Minibinder variants against a Shewanella lactoylglutathione lyase family enzyme

The target is a catechol 2,3-dioxygenase-like lactoylglutathione lyase family enzyme from Shewanella.

Target sequence: MLRVMELDHLVLLCSDIEIMLDFYGRVLGAQLERQIQQPPLWQLRLGNVLIDLQRRDQPEQGTNVEHFCFNIAEIDESQVVDFLQRQGVMFEPFSEKYGARGYSRSLYMYDPEDNKIELKLLSAKCEA

Starting binder: SRRERNPALARQVEALFVRARKKVKRARKTKRGREAGEALERAKRIFKRAKKVKNLRKKERYLRYLVQMAREVLRMLA

The predicted pose of the binder on its target:
Amino acid sequence: MLRVMELDHLVLLCSDIEIMLDFYGRVLGAQLERQIQQPPLWQLRLGNVLIDLQRRDQPEQGTNVEHFCFNIAEIDESQVVDFLQRQGVMFEPFSEKYGARGYSRSLYMYDPEDNKIELKLLSAKCEA
Amino acid sequence: SRRERNPALARQVEALFVRARKKVKRARKTKRGREAGEALERAKRIFKRAKKVKNLRKKERYLRYLVQMAREVLRMLA
């Protein structure tokens, strides 16, 4: 039986790589860890995962992934809202959502390629 | 409408680029000025491509983001 440990990475298709590099770097604090040439791929470190950016080479056709979620260290919700407003990011109001670590407050925001991203506030987990 | 909003957004980006260029020029000998200059050049490249986007909703999204990229350059040099 397979024992899945964790999500390692996601690959996002981009119509414009530079705008996505700016978004993930400036808004989410992702850092370019590796860039490969064949095929062209930009690998961004974000917490314990990689977000890989790849150029789209086919027309867009609906989506199979409705959204994905990052846990963020808990801060006042107003600080998150103020930051997203300053960055010009489109987002929805906070609400209570169930995730892999239980219920907490989260919101949806959208990157420049219109991927729906959930930011979920996470209290420190006591157990090791 | 997007037909009216997109040209207005593009003019706003251009106006912000003019302001940002002046500040970058005044700070060009500093580390922050060089970093802001690189950020401005990236925004200009993205803007050139955004003007060619045919899908009006995507174009508006790019242009709104570019407004904030230009504002960030100004903020770096505040």
């Amino acid at each position: 039986m397979l024992r899945v440990m964790e999500l390692d990475h996601l690959v996002l298709l981009c119509s414009d790589i530079e705008i996505m590099l700016d978004f993930y770097g400036r808004v989410l604090g992702a850092q370019l860890e590796r860039q490969i040439q064949q095929p062209p791929l930009w690998q961004l470190r974000l917490g314990n995962v990689l977000i890989d950016l790849q150029r789209r080479d086919q027309p867009e056709q609906g989506t199979n992934v409705e959204h994905f979620c990052f846990n963020i260290a808990e801060i006042d919700e107003s600080q998150v809202v103020d930051f997203l407003q300053r960055q010009g990011v489109m987002f929805e109001p906070f609400s209570e959502k169930y995730g892999a670590r239980g219920y907490s407050r989260s919101l949806y925001m959208y990157d420049p390629e219109d991927n729906k991203i959930e930011l979920k506030l996470l209290s420190a987990k006591c157990e090791a | 409408s997007r037909r009216e909003r997109n040209p207005a957004l593009a003019r706003q980006v251009e106006a912000l680029f003019v302001r940002a260029r002046k500040k970058v020029k005044r700070a060009r000998k500093t580390k922050r000025g060089r970093e802001a200059g690189e950020a401005l050049e990236r925004a200009k490249r993205i803007f050139k491509r955004a003007k060619k986007v045919k899908n009006l909703r995507k174009k508006e999204r790019y242009l709104r983001y570019l407004v904030q990229m230009a504002r960030e350059v100004l903020r770096m040099l505040a």

All structures and binding effects here are computed rather than measured, and they may not hold in an experiment.

Trial 1 makes the swaps p.Tyr62Ala/p.Gln68Lys in the binder's third helix. The starting design cannot be placed reliably on the target, so neither old residue has assignable contacts. The pair is disfavored by the calculation. The variant's placement is also uncertain, leaving no contacts to explain the result, and the start remains the running best.

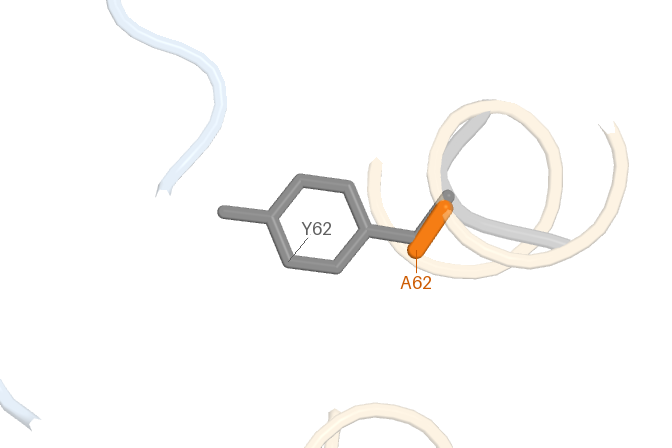
The p.Tyr62Ala site with the old binder laid onto the new pose; close-ups show old side chains in gray, new ones in orange and target residues in blue, though none is near enough here. In every panel, a dashed line is a polar contact in that particular model; the text follows the consensus of the predictions, so the two can differ.

Trial 2 applies p.Gln68Gly alone to the same unplaced start. The result is a predicted gain, and the variant becomes the running best. The binder now has a defined position, with Gly68 grazing target Arg26, Arg86, Gln87 and Gly88. Removing the side chain probably lets the helix approach this surface closely.

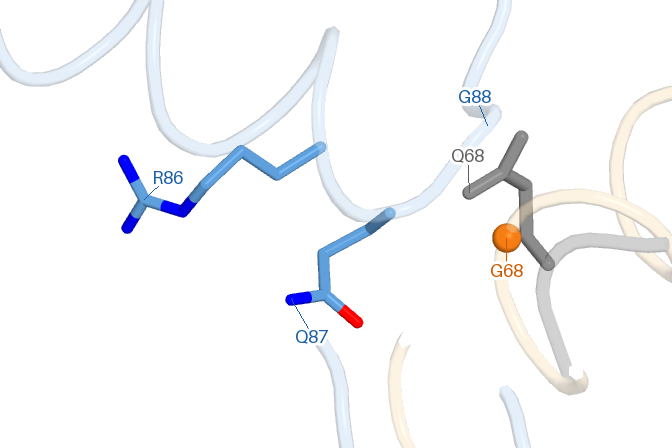
The p.Gln68Gly site with target Arg86, Gln87 and Gly88.

In trial 3, p.Tyr62Gln replaces a tyrosine that rests against target Asp16, Ile19 and Pro112 and hydrogen-bonds to target Glu113. This is predicted to strengthen binding and is carried forward. Gln62 still touches target Ile19 and Pro112 and adds a hydrogen bond to the proline's backbone. Binder Arg57, Lys58 and Glu60 gain packing against target Asp114, Glu113 and Met90, respectively, while some contacts with target Ser15 and Arg26 go. The slimmer side chain may let the helix settle toward the target's Pro112 loop.

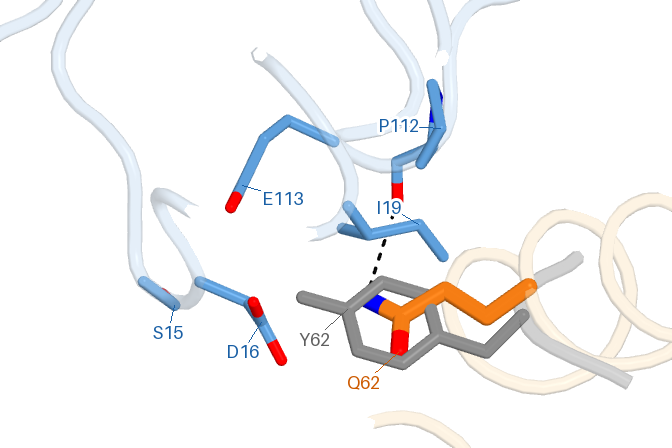
The p.Tyr62Gln site with target Ser15, Asp16, Ile19, Pro112 and Glu113.

Trial 4, p.Glu72Val, changes a glutamate that only brushes target Arg26 and Gln87. Predicted binding is about the same, so the running best stands. Binder Val72 and Tyr65 both gain packing against target Arg26, apparently to little net effect.

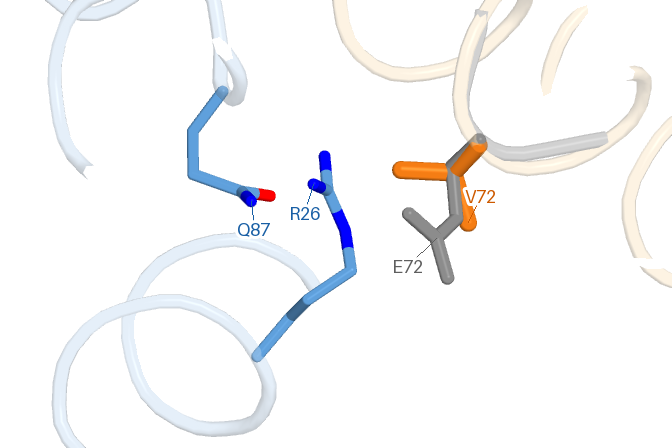
The p.Glu72Val site with target Arg26 and Gln87.

Trial 5 makes p.Gly68Leu, where the glycine skims target Arg26 and Arg86 through Gly88. A large predicted loss follows, and the swap is dropped. The binder can no longer be placed reliably, as was true with glutamine here, which suggests that there is too little room for leucine.

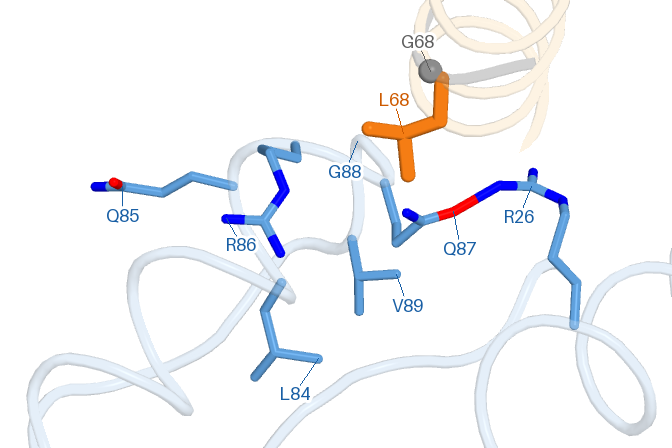
The p.Gly68Leu variant laid onto the earlier design's pose, with target Arg26 and Leu84 through Val89.

Trial 6, p.Glu60Gln, removes the charge from a binder residue lying against target Met90. The calculation is indifferent, and glutamate stays. Gln60 keeps that contact, and binder Tyr65 gains packing against target Arg26. The methionine contact seems not to depend on charge.

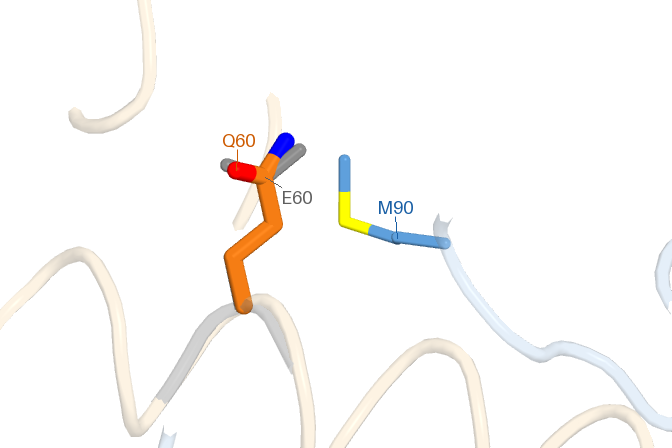
The p.Glu60Gln site with target Met90.

Trial 7 is p.Tyr65Asp. The tyrosine sits among target Ile19, Asp22, Phe23, Val27, Val89 and Pro112. It hydrogen-bonds to the backbone of target Asp22 and Phe23 and the side chains of target Asp22 and Arg26, while its own backbone bonds to that of target Gly88. The swap is strongly disfavored by the calculation and is not kept. Asp65 touches target Pro112 and forms a salt bridge with target Arg26, and binder Met69 reaches target Ile19. However, the aspartate lies near the like charge of target Asp22, and that repulsion and the vacated pocket probably outweigh the additions.

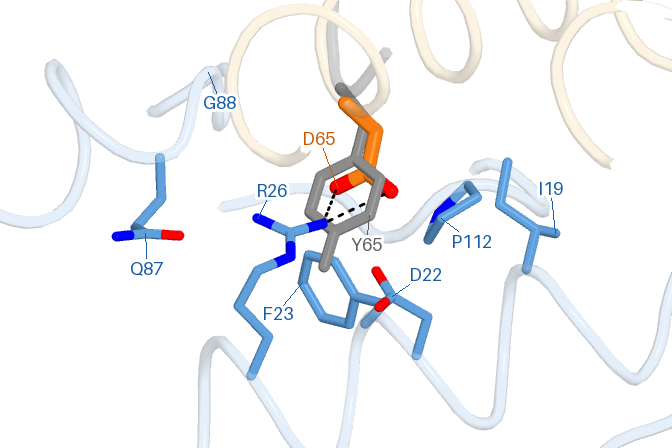
The p.Tyr65Asp site with target residues including Ile19, Asp22, Phe23 and Arg26.

Trial 8, p.Glu72Arg, reverses the charge of the glutamate in light contact with target Arg26 and Gln87. Predicted binding hardly moves, and the running best is unchanged. Arg72 lies against target Arg26 despite their like charges. Binder Tyr65 loses its hydrogen bond to that arginine and its contact with target Pro112, and binder Met69 leaves target Asp22. These changes do not explain the even result, though position 72 also tolerates valine.

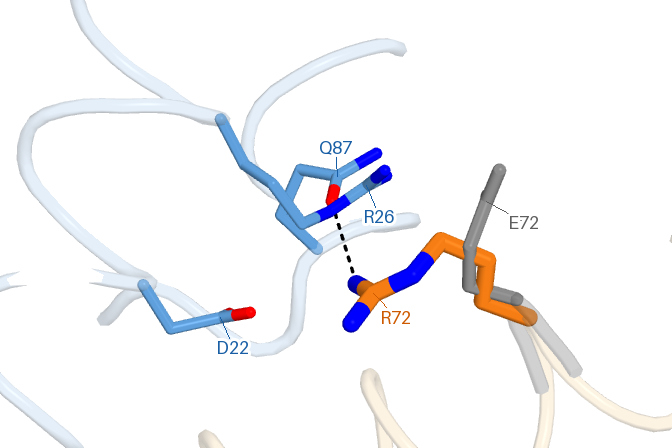
The p.Glu72Arg site with target Asp22, Arg26 and Gln87.

Trial 9 combines p.Ala39Leu/p.Arg61Leu. Ala39, in the binder's second helix, has no consistent target contact. Arg61, in the third, lies against target Met90, Tyr110 and Asp114 and forms a salt bridge with the aspartate. The calculation favors the pair, and both swaps enter the running best. Leu39 reaches target Arg26, while Leu61 keeps the arginine's packing partners without the bridge. Binder Arg42 gains packing and a salt bridge with target Asp22, though it also nears the like charge of target Arg26, and binder Tyr65 parts from target Pro112. Greater involvement of the second helix or a better nonpolar fit at position 61 could be responsible, but neither swap is tested alone.

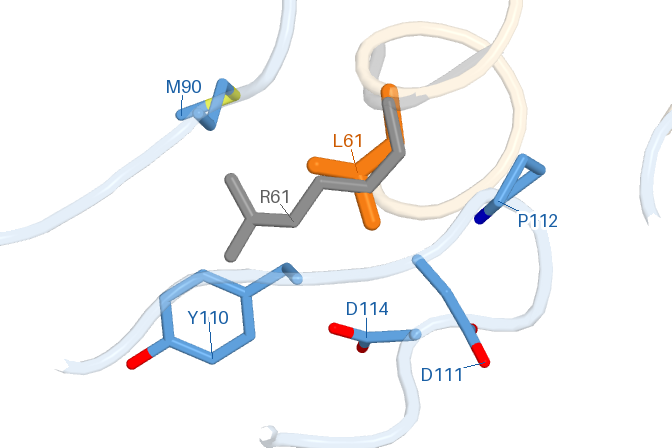
The p.Arg61Leu site with target Met90, Tyr110, Asp111, Pro112 and Asp114.

Trial 10 makes p.Arg45Lys/p.Arg75Gln. Arg45, in the second helix, forms a salt bridge with target Glu18, while Arg75, in the third, sits near the positive charge of target Arg86. Together the swaps are predicted to weaken binding, and neither is kept. Neither new residue holds a steady target contact. Binder Arg49 trades its salt bridge with target Glu18 for packing, and binder Arg42 stops packing against target Glu18 and Asp22. Loosening this network may cost more than relieving the repulsion gains, although the two effects are not separated.

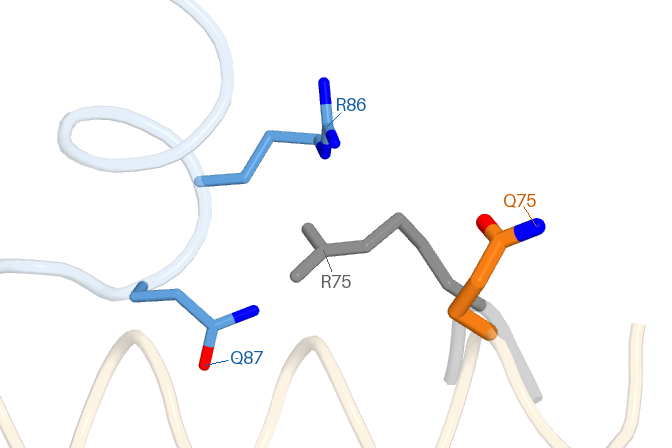
The p.Arg75Gln site with target Arg86 and Gln87.

In trial 11, p.Tyr65Gln replaces the hydrogen-bonded ring lodged among target Ile19, Asp22, Phe23, Val27 and Val89. The predicted loss is large, so tyrosine stays. Gln65 touches target Ile19 and Phe23 and hydrogen-bonds to target Asp22 and the Ile19 backbone, but misses target Val27 and Val89. Binder Arg42 also loses contacts, including its salt bridge with target Asp22. Since a neutral replacement fares badly too, filling the pocket appears to matter apart from charge.

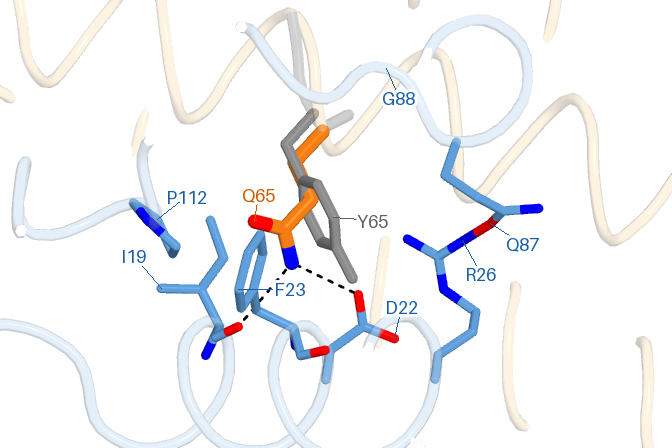
The p.Tyr65Gln site with target residues including Ile19, Asp22, Phe23 and Arg26.

Trial 12, p.Arg45Tyr, replaces an arginine paired with target Glu18. It is disfavored by the calculation and set aside. Tyr45 lies against the glutamate without a salt bridge, and binder Arg42 and Arg49 lose the same contacts as in trial 10. Lysine also fails to keep the bridge in that trial, so arginine's reach and forked tip may matter along with its charge.

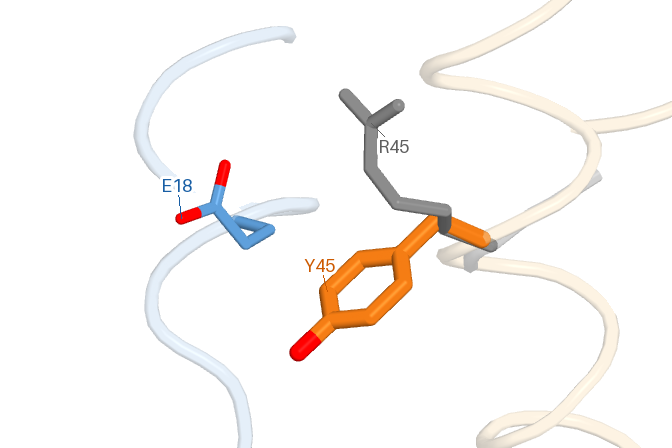
The p.Arg45Tyr site with target Glu18.

Trial 13 makes p.Gly68Trp, where the glycine now lightly touches target Arg86, Gln87 and Gly88. This is predicted to weaken binding greatly, and glycine is retained. Trp68 packs against those same residues, but binder Tyr65 loses target Val27 and Val89 and its backbone bond to target Gly88. Bulk at position 68 probably props the helix away and draws the tyrosine partly out of its pocket.

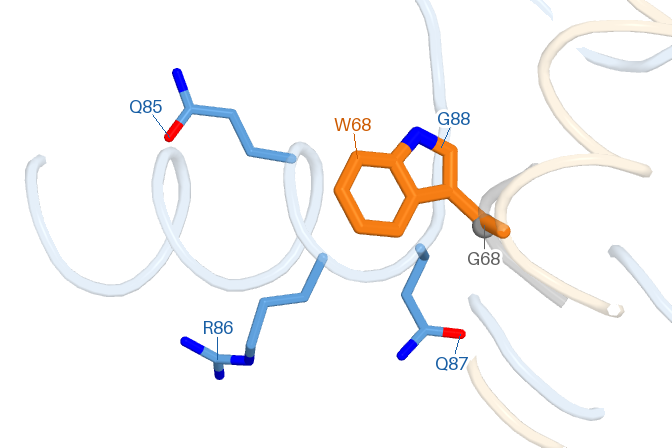
The p.Gly68Trp site with target Gln85 through Gly88.

Trial 14, p.Arg45Tyr/p.Tyr65Trp, changes both the arginine bridging to target Glu18 and the tyrosine in the pocket. The outcome is a large predicted loss, leaving the running best as it is. Tyr45 again merely rests against target Glu18. Trp65 touches the pocket's residues plus target Arg26 and Gln87, but its hydrogen bonding is limited to the side chain of target Asp22. Binder Leu39 and Arg42 also lose packing. The drop exceeds that for p.Arg45Tyr alone, suggesting that a bigger ring cannot make up for tyrosine's fit and hydrogen bonds.

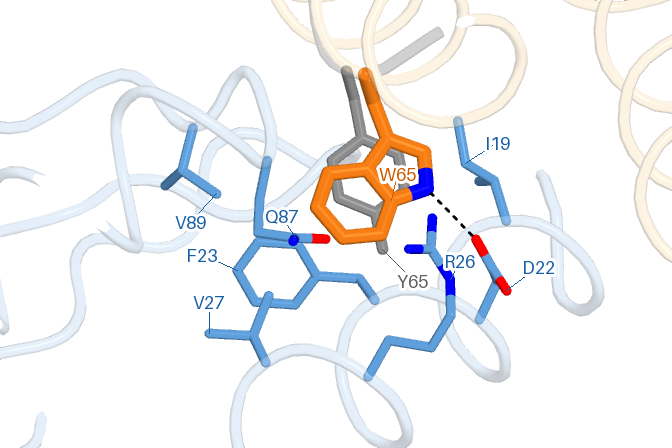
The p.Tyr65Trp site with target residues including Asp22, Phe23, Val27 and Val89.

Trial 15 applies p.Arg64His to a third-helix residue leaning on target Met90. The calculation finds little difference, and arginine stays. His64 keeps the methionine contact and also touches target Gly88, hydrogen-bonding to its backbone. Either side chain seems adequate beside the methionine.

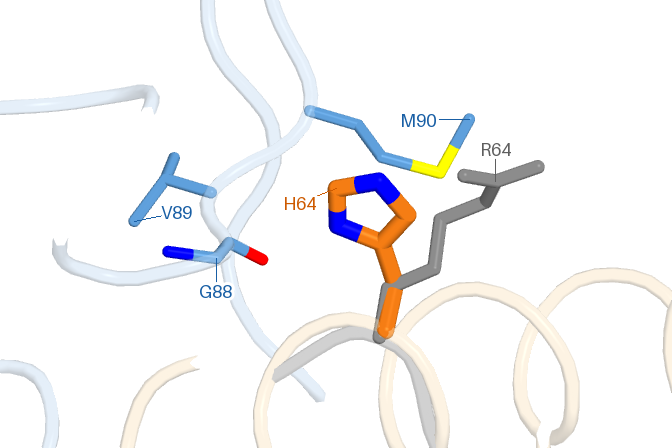
The p.Arg64His site with target Gly88, Val89 and Met90.

Trial 16, p.Lys58Asn, replaces a third-helix lysine that forms salt bridges with target Glu60 and Glu113 and packs against the latter. It brings a predicted loss and is not carried forward. Asn58 still touches target Glu113, and binder Leu61 and Tyr65 gain contact with target Pro112. The salt bridges are gone, however, which is the likely cost.

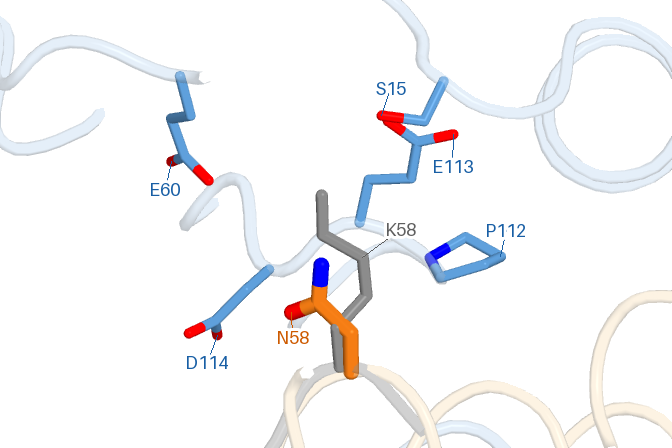
The p.Lys58Asn site with target Ser15, Glu60, Pro112, Glu113 and Asp114.

The best design overall comes from trial 9 and carries p.Ala39Leu/p.Arg61Leu/p.Tyr62Gln/p.Gln68Gly. It has a well-defined modelled interface and shows a large predicted gain over the start.

Final binder: SRRERNPALARQVEALFVRARKKVKRARKTKRGREAGELLERAKRIFKRAKKVKNLRKKELQLRYLVGMAREVLRMLA

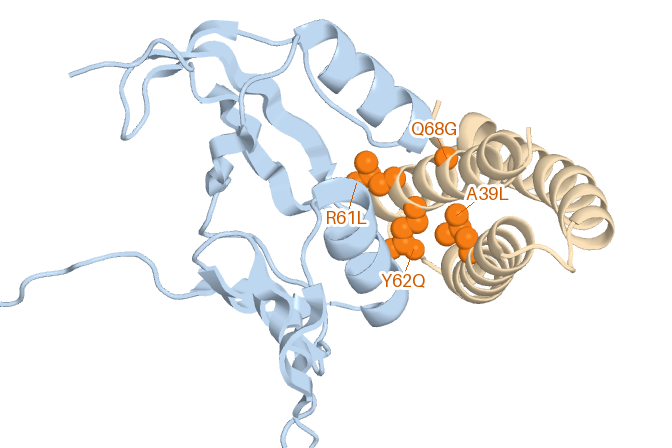
The final complex, with the target in pale blue, the binder in pale orange and side chains that differ from the start as orange spheres.

Against this target, the predictions favor tyrosine at binder position 65, filling and hydrogen-bonding within the pocket around target Phe23, Val27 and Val89, with glycine at 68 to allow a close approach. They prefer glutamine to tyrosine at 62, beside target Pro112, and favor leucines at 39 and 61 as a pair. The acidic patches appear to need long, positive side chains: binder Arg45, alongside Arg42 and Arg49, for target Asp16, Glu18 and Asp22, and binder Lys58 for target Glu60 and Glu113. Binder positions 60, 64 and 72 tolerate the swaps tried. The changes to avoid, by these predictions, are bulk at 68 and replacement of Tyr65 above all, followed by loss of the salt bridges at 45 and 58.